# Side-chain edits in a minibinder against a fungal profilin

The target is profilin from Sordariomycetes, a member of a family of small actin-binding proteins. The site is a stretch of β-sheet bordered by helices, with exposed hydrophobic side chains among charged ones.

Target sequence: MSWQAYVDDSLVKSGHIDKAAIISVAGDSVWATSAGFTIKPEEMKNIANIVTGAAGASDKALAEGVHVGGERYVVFKSEDRSLYGRQGRTGILAVKTTQAILVGHYGEGVQAGNAAQTVEALADYLIKVGY

Starting binder, 80 residues: SAELWRALARLVERYPEMAERVRILQDIHREGQPFGRPMRLFIVAGIRRVIPGVNRRLLRRAAEARSPEEFARVLEEILQ

The two are predicted to dock like this:
């Protein structure tokens, strides 16, 4: 299965994620993304710092939020491999695997817990198969 | 926990700037997520921004609380 198929078929077709991307764990390369979902280079690096546990990154994210696609999200979870943010009734999820970071956006009318489970489940699978 | 939500309500009453974070927590709770360490850290981070000079030992105790009730009691100490 290609990286784009993980974005399209595992994340977006779940019905819980409307846009997604998969980036390198270093936060410097986009492996796949939904059309129109553009994470800026500085945003990718910041996400990577947070989910890989760089000193102070989680504390700063909890205090100040994060930007994704130029939009600010209030971070309400930053722990271990996972970062969850919220903008009104929409939200952002970033989950680290061994080699990648899964980034998902959920829109209004979606249960945030279902969106989170969708991304976390794919992360678990990718780790299991070496990614 | 009624004790937790009463303490959070008093926090917002005294520090209205905490209202957004407590509202987000309410929404997450309604969506079925349990109160745990991420939520404690989220509130603690907000308190640190909003209450200059807050006792750092109390913040650490809040972050390390082992139950929603313990967290609530530490919040009440912070508000004293």
């Amino acid at each position: 299965m290609s990286w784009q198929a993980y974005v399209d078929d595992s994340l977006v077709k779940s019905g819980h994620i409307d846009k997604a991307a998969i980036i390198s764990v270093a936060g410097d390369s986009v492996w796949a993304t939904s059309a129109g979902f553009t994470i800026k280079p500085e945003e990718m690096k910041n996400i990577a710092n947070i989910v890989t546990g760089a000193a102070g990154a989680s504390d700063k994210a909890l205090a100040e939020g994060v930007h994704v696609g130029g939009e600010r999200y209030v971070v309400f979870k930053s722990e271990d491999r996972s970062l969850y943010g919220r903008q009104g009734r929409t939200g952002i999820l970033a989950v680290k695997t061994t080699q990648a970071i899964l980034v998902g956006h959920y829109g209004e009318g979606v249960q945030a817990g279902n969106a989170a489970q969708t991304v976390e489940a794919l992360a678990d699978y990718l780790i299991k198969v070496g990614y | 926990s009624a004790e937790l939500w009463r303490a959070l309500a008093r926090l917002v009453e005294r520090y209205p700037e905490m209202a957004e974070r407590v509202r987000i927590l309410q929404d997450i709770h309604r969506e079925g997520q349990p109160f745990g360490r991420p939520m404690r850290l989220f509130i603690v981070a907000g308190i640190r921004r909003v209450i200059p000079g807050v006792n750092r030992r109390l913040l650490r105790r809040a972050a390390e609380a082992r139950s929603p009730e313990e967290f609530a009691r530490v919040l009440e100490e912070i508000l004293q």

Binder residues discussed here are numbered below 50, and target residues above 50. At the start, the binder's second and third helices cover target Leu62, Val74 and Phe76, with salt bridges to Glu79 and Arg86. All structures and outcomes are computed, and none has been checked by experiment. Each trial is compared with the parent, the best design up to that point.

## Trial 1: methionine in place of Glu31, histidine in place of Arg49

In the Met31/His49 variant, the predicted bond with the target is weaker. In the parent, Glu31 forms a salt bridge with target Arg86, and Arg49 hydrogen-bonds to the backbone of Ala63. The variant has no reliable docked position, and losing either interaction could be responsible.

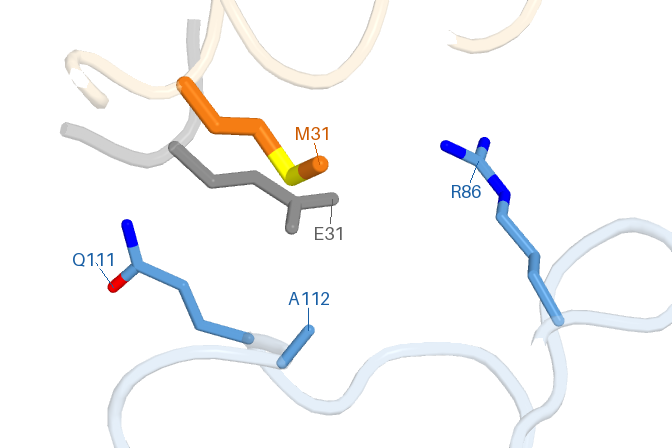
Methionine in place of Glu31 near target Arg86, Gln111 and Ala112, with the old side chain gray, the new one orange and target residues blue. The close-ups each come from a single predicted structure, whose polar contacts are dashed; some don't hold up in repeat predictions, and the text doesn't count them.

## Trial 2: methionine in place of Ile28

Met28 is predicted to destabilize binding. Ile28, on helix 2, rests against target Phe76. The longer, more flexible methionine may fit this space less well, but the complex is too uncertain to show its contacts.

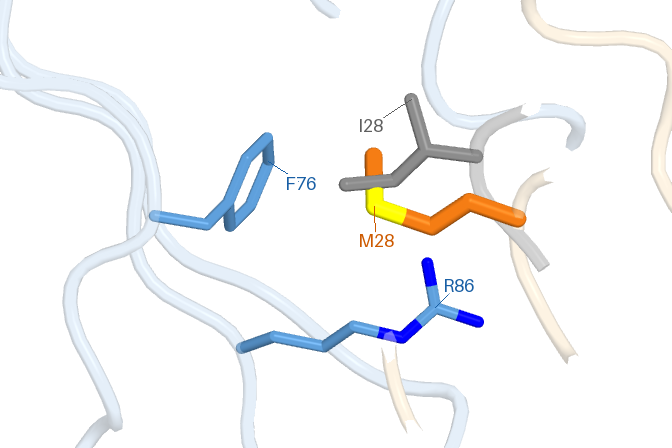
Methionine in place of Ile28, with target Phe76 and Arg86.

## Trial 3: methionine in place of Ile28, valine in place of Phe42

With Met28 and Val42 together, predicted binding is up. Position 28 moves from target Phe76 to Arg86. Phe42, on helix 3, spans Val74, Val75 and Phe76, whereas valine touches only Phe76. Glu20 gains a salt bridge to Arg72, while Arg49 loses its backbone hydrogen bond.

Since methionine alone scores as a loss, valine makes the difference in this background, perhaps by letting the helices settle differently. Both edits carry forward.

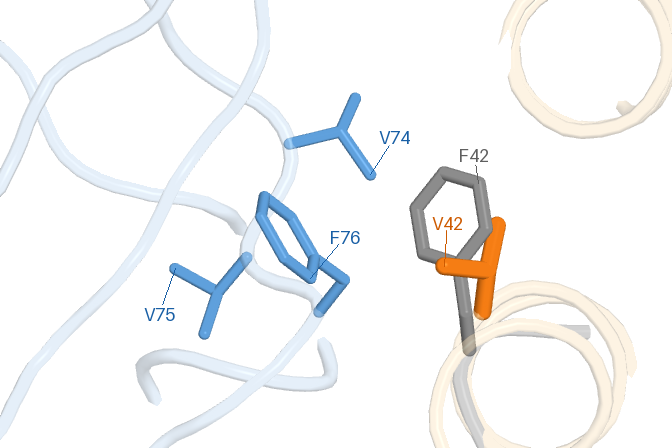
Valine in place of Phe42 beside target Val74, Val75 and Phe76, with the old binder laid onto the new pose.

## Trial 4: leucine in place of Ala45 and of Arg49

What the two leucines produce is much weaker predicted binding. Ala45 lies against target Leu62, and Arg49 only grazes Ala63. The variant cannot be placed with confidence. Crowding at position 45 is plausible, though the paired edit leaves the cause open.

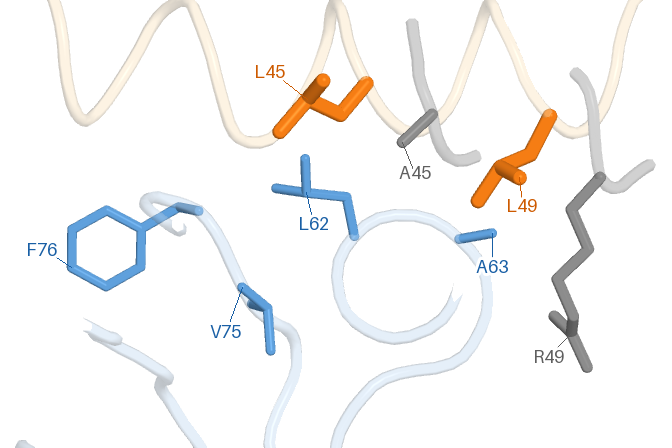
Leucine in place of Ala45 and of Arg49, with target Leu62, Ala63, Val75 and Phe76.

## Trial 5: glycine in place of Ala45

The Gly45 variant is predicted to be a greatly improved binder. Alanine presses on target Leu62, while glycine just brushes Leu62 and Ala63. Nearby, Arg48 gains a salt bridge to Asp59 and Arg49 settles against Ala63. Glycine usually costs helix stability, but removing the methyl group probably lets helix 3 approach more closely. This becomes the parent.

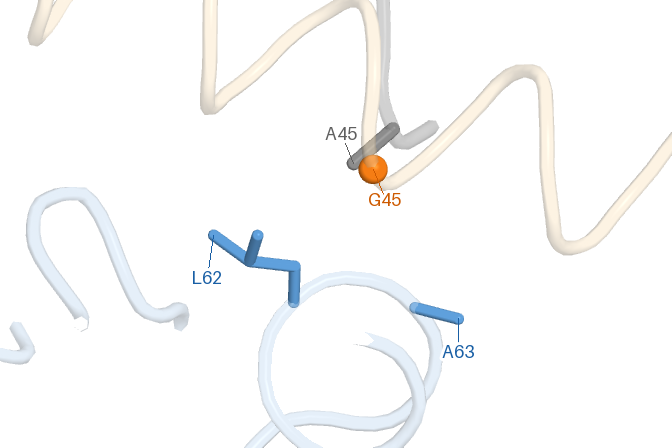
Glycine in place of Ala45, with target Leu62 and Ala63.

## Trial 6: aspartate in place of Glu20 and of Glu31

In the double-aspartate variant, the modelled bond is far weaker. Both charges remain, on shorter side chains. Asp20 loses the salt bridge to target Arg72. Asp31 keeps the one to Arg86 and adds Arg89, but binder Arg30 also comes close to Arg89. Lost reach and charge repulsion may outweigh the added bridge.

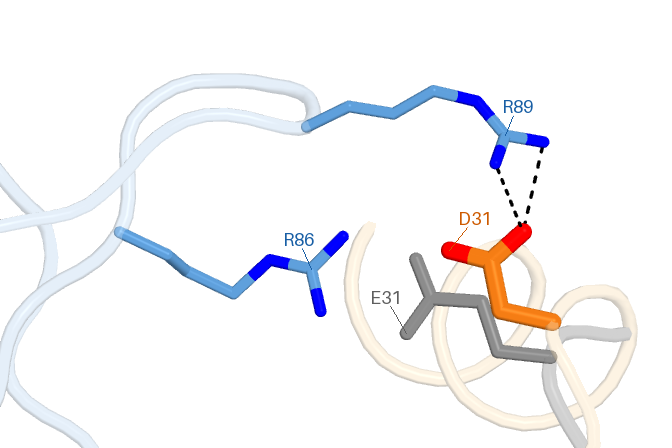
Aspartate in place of Glu31, with target Arg86 and Arg89.

## Trial 7: methionine in place of Arg21, isoleucine in place of Pro38

Met21 with Ile38 is predicted to be strongly destabilizing for binding. Arg21 hydrogen-bonds to the backbone of target Leu62 and Ala63, which a methionine side chain cannot replicate. The binder adopts a different pose, with Met21 skimming Phe76 and position 38 moving from Phe76 to Gly113 and Ala116.

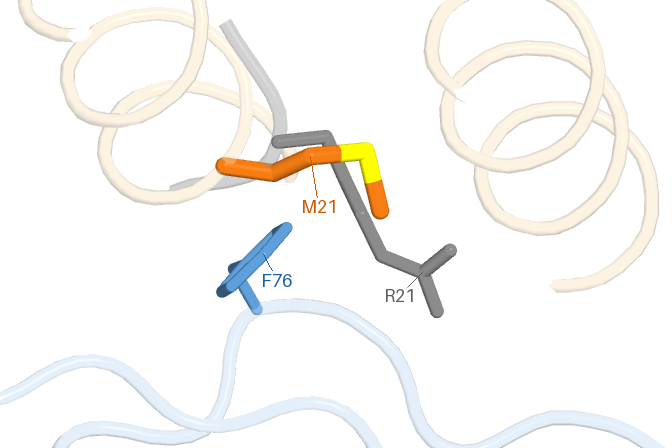
Methionine in place of Arg21 near target Phe76, with the old binder laid onto the new pose.

## Trial 8: leucine in place of Pro38, histidine in place of Arg48

For Leu38 with His48, computed binding is down. Leucine extends proline's contact with target Phe76 to Tyr84 and Ala112, but histidine does not hold Asp59 as arginine does. The binder shifts, and Arg21 trades its hydrogen bond to Ala63 for one to Val75. The wider hydrophobic contact apparently does not repay these changes.

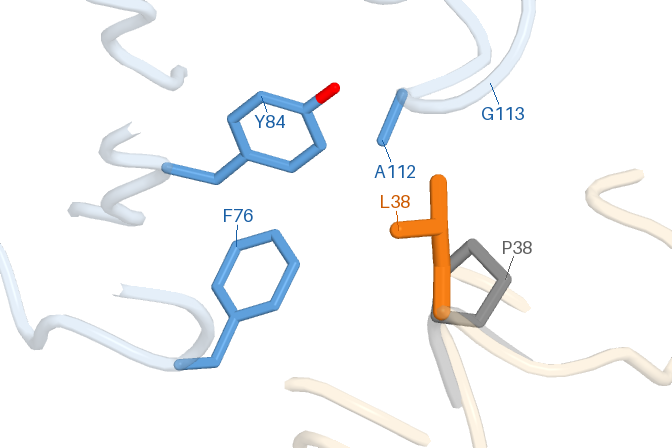
Leucine in place of Pro38 near target Phe76, Tyr84, Ala112 and Gly113, with the old binder laid onto the new pose.

## Trial 9: isoleucine in place of Pro38

Ile38 alone produces much weaker predicted binding. Like leucine, it reaches beyond target Phe76 to Tyr84 and Ala112, and the binder shifts. Arg21 again loses its bond to Ala63, and Arg48 no longer lies against Asp59. Extra bulk near the start of helix 3 seems to displace contacts elsewhere.

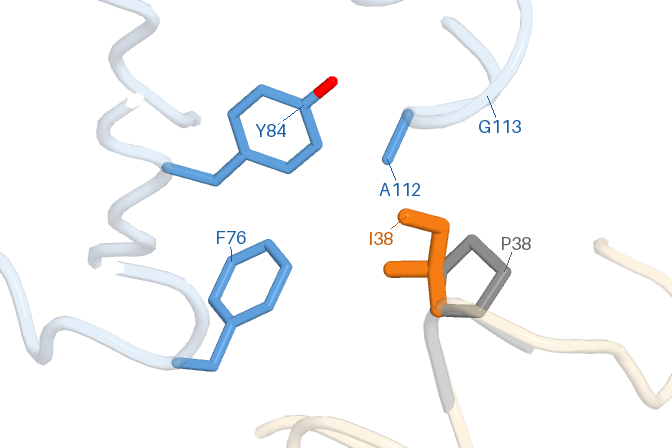
Isoleucine in place of Pro38 near target Phe76, Tyr84, Ala112 and Gly113, with the old binder laid onto the new pose.

## Trial 10: glutamine in place of Arg37, threonine in place of Pro38

The Gln37/Thr38 variant is modelled as a severely impaired binder. Neutral glutamine reduces the salt bridge with target Glu79 to a glancing contact. Threonine still touches Phe76, but brings a hydroxyl group to a nonpolar surface and lacks proline's rigidity. Either edit could account for the loss.

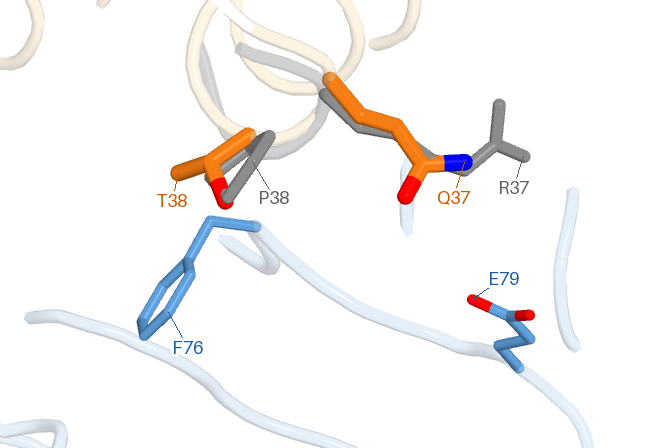
Glutamine in place of Arg37 and threonine in place of Pro38, with target Phe76 and Glu79.

## Trial 11: tyrosine in place of Gln33, alanine in place of Met39

In the Tyr33/Ala39 variant, the predicted bond is stronger. Gln33, in the loop between the contacting helices, scarcely reaches target Arg86, whereas tyrosine lies against Phe76, Tyr84 and Ala112. The pose shifts: Glu31 gains a hydrogen bond to the Ala112 backbone, and Arg37 leaves Glu79.

Position 39 has no lasting target contact before or after. The aromatic ring is therefore the likelier cause, although it is not tested alone. Both edits carry forward.

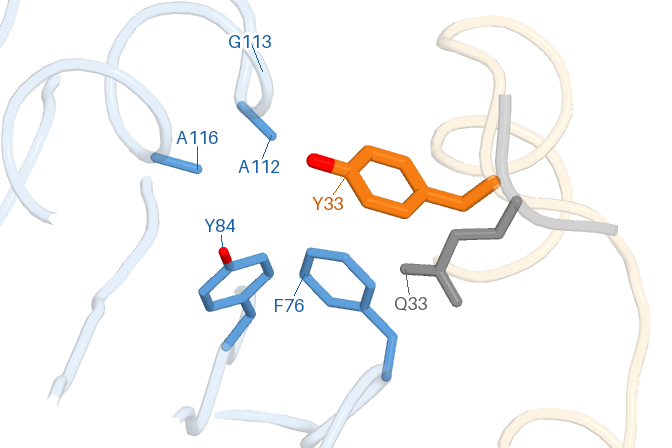
Tyrosine in place of Gln33 near target Phe76, Tyr84, Ala112, Gly113 and Ala116, with the old binder laid onto the new pose.

## Trial 12: phenylalanine in place of Glu20, valine in place of Glu31

Phe20 with Val31 is computed to destabilize binding sharply. Phenylalanine broadens the contact at position 20 from target Val74 to Arg86, Gln87 and Gly88. Valine, short and uncharged, gives up Glu31's hold on Arg86, Gln111 and Ala112, and Tyr33 leaves Phe76. A new salt bridge from Asp27 to Arg86 appears insufficient to compensate.

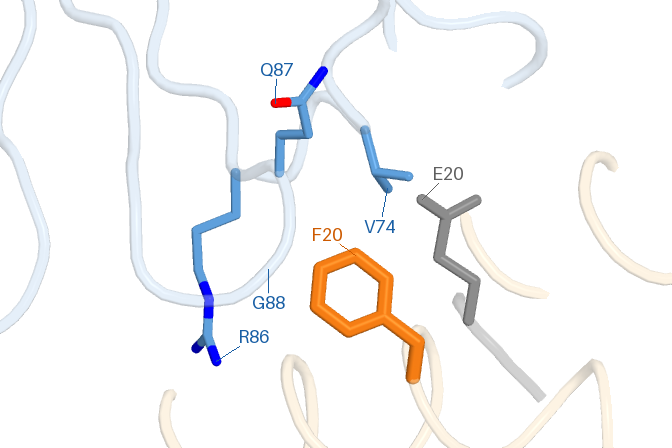
Phenylalanine in place of Glu20, with target Val74, Arg86, Gln87 and Gly88.

## Trial 13: phenylalanine in place of Tyr33, isoleucine in place of Val42

For Phe33 with Ile42, predicted binding is far down. The edits remove a hydroxyl from the ring beside target Tyr84 and add a carbon where Val42 now meets Leu62. No dependable pose emerges, so contacts cannot explain why such conservative changes cost so much.

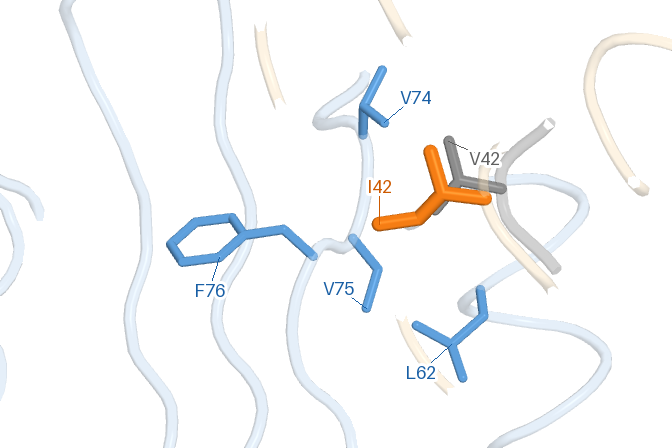
Isoleucine in place of Val42, with target Leu62, Val74, Val75 and Phe76.

## Trial 14: glutamine in place of Met28, methionine in place of Leu41

Gln28 and Met41 produce much weaker modelled binding. In the parent, Met28 lies against target Phe76 and Arg86, and Leu41 against Asp59 and Leu62. The variant's placement is uncertain. A polar amide may suit Phe76 poorly, and methionine may lack the shape of branched leucine.

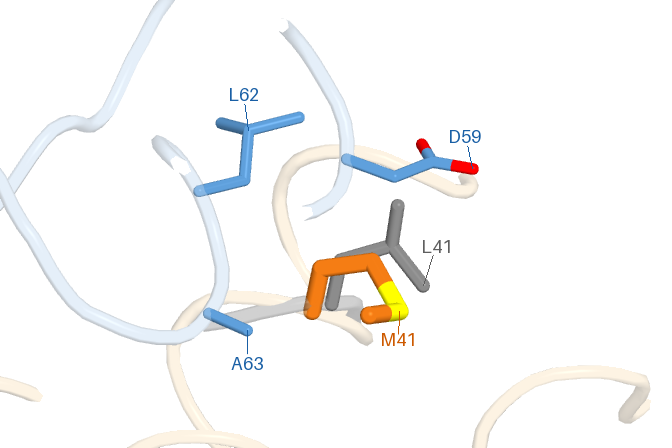
Methionine in place of Leu41, with target Asp59, Leu62 and Ala63.

## Trial 15: asparagine in place of Arg21, phenylalanine in place of Leu41

The Asn21/Phe41 variant is predicted to be a greatly impaired binder. Asparagine, probably too short to make arginine's hydrogen bond to target Ala63, only grazes Val74. Phe41 keeps Leu62 but loses Asp59. The binder shifts, and Met28 and Tyr33 both leave Phe76.

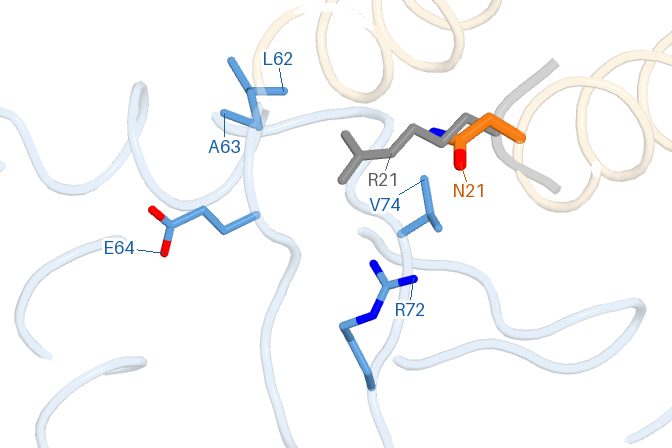
Asparagine in place of Arg21, with target Leu62, Ala63, Glu64, Arg72 and Val74.

## Trial 16: glutamine in place of Glu20, isoleucine in place of Glu31

In the Gln20/Ile31 variant, the expected bond is far weaker. Gln20 makes only light contact around target Val74. Ile31 loses the glutamate's links to Arg86, Gln111 and Ala112, and Tyr33 leaves Phe76 and Tyr84. The resemblance to trial 12 suggests that Glu31 helps seat the aromatic loop, though position 20 changes in both.

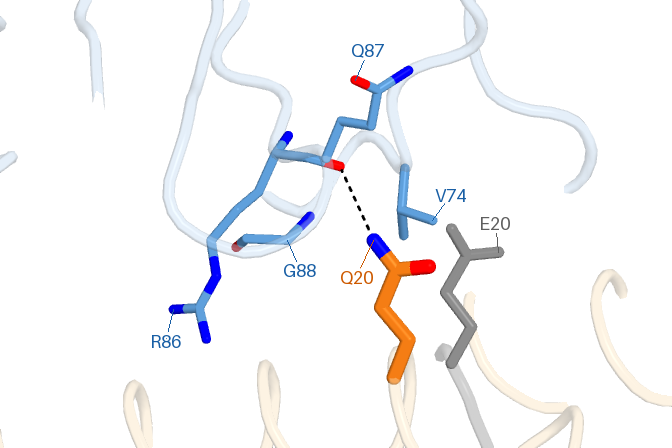
Glutamine in place of Glu20, with target Val74, Arg86, Gln87 and Gly88.

## Trial 17: tyrosine in place of Arg37

Tyr37 is predicted to be about neutral for binding. In this parent, Arg37 forms a salt bridge with target Asp59. Tyrosine hydrogen-bonds to the same residue and lies against it, apparently an even exchange. The parent is retained.

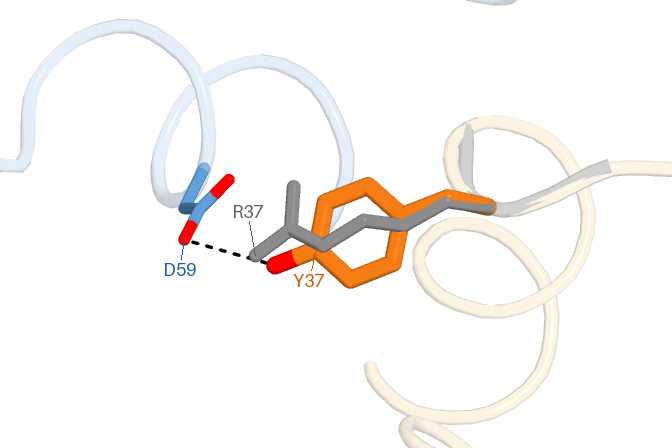
Tyrosine in place of Arg37, with target Asp59.

## Trial 18: glutamate in place of Arg21 and of Leu41

For the two glutamates, computed binding is sharply down, and no convincing pose is found. Glu21 might complement target Arg72, but cannot donate arginine's hydrogen bond to Ala63. Glu41 puts a negative charge where leucine meets Asp59 and Leu62, which is probably unfavorable.

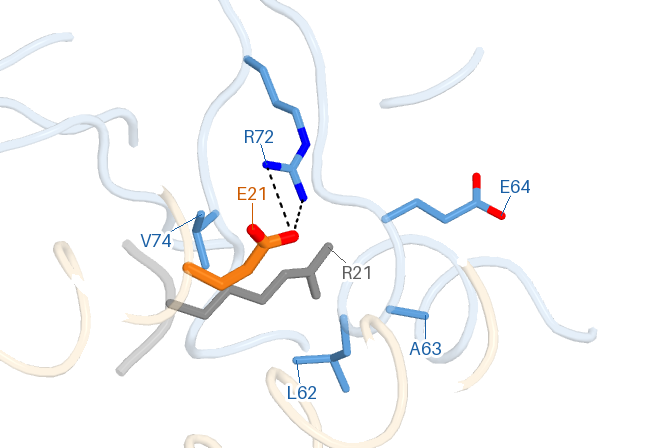
Glutamate in place of Arg21, with target Leu62, Ala63, Glu64, Arg72 and Val74.

## Trial 19: aspartate in place of Glu20, alanine in place of Leu41

Asp20 and Ala41 produce much weaker predicted binding. Both edits shorten contacting side chains, one facing target Val74 and the other Asp59 and Leu62. Lost packing is a reasonable explanation, but the complex is too poorly defined to confirm it.

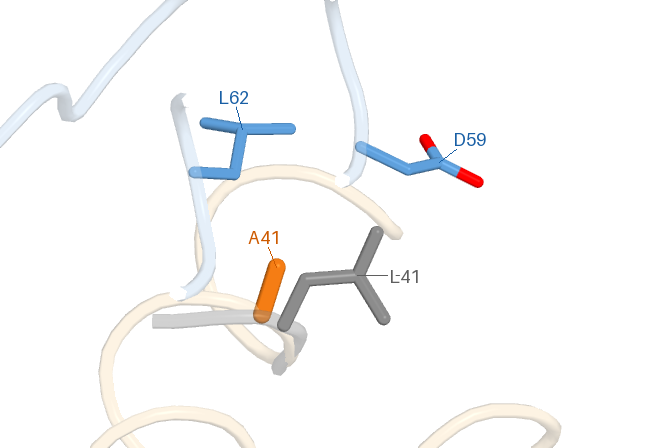
Alanine in place of Leu41 near target Asp59 and Leu62, with the variant laid onto the parent's pose.

## What the predictions favor

The best design comes from trial 11 and carries Met28, Tyr33, Ala39, Val42 and Gly45. Its modelled interface is confident, and its predicted binding is far better than that of the starting design.

Final sequence: SAELWRALARLVERYPEMAERVRILQDMHREGYPFGRPARLVIVGGIRRVIPGVNRRLLRRAAEARSPEEFARVLEEILQ

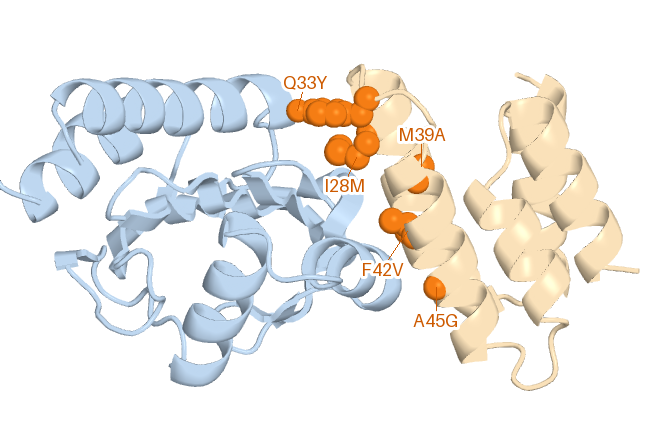
The final complex, with the target pale blue, the binder pale orange and side chains that differ from the start as orange spheres.

The predictions favor nonpolar cover for the target's sheet and its neighboring helices. Binder Ile24 and Met28 lie across Val74, Phe76 and Arg86, while an aromatic ring at 33 reaches Phe76, Tyr84 and Ala112. On helix 3, Pro38, Leu41 and Val42 gather around Leu62, and glycine is preferred at 45.

Around this core, the models favor long polar side chains: glutamate at 31 for Arg86 and the Ala112 backbone, arginine at 21 for the Ala63 backbone, and glutamate at 20 beside Val74. Position 37 accepts arginine or tyrosine opposite Asp59.

The changes to avoid are added bulk at 38, 42 or 45, loss of the acid at 31, and replacement of Glu20, Arg21 or Leu41. Most of these warnings rest on paired edits, and only those for 38 and 45 have support from single ones. Extra contacts at one position do not ensure better predicted binding, because they can come at the expense of the rest of the interface.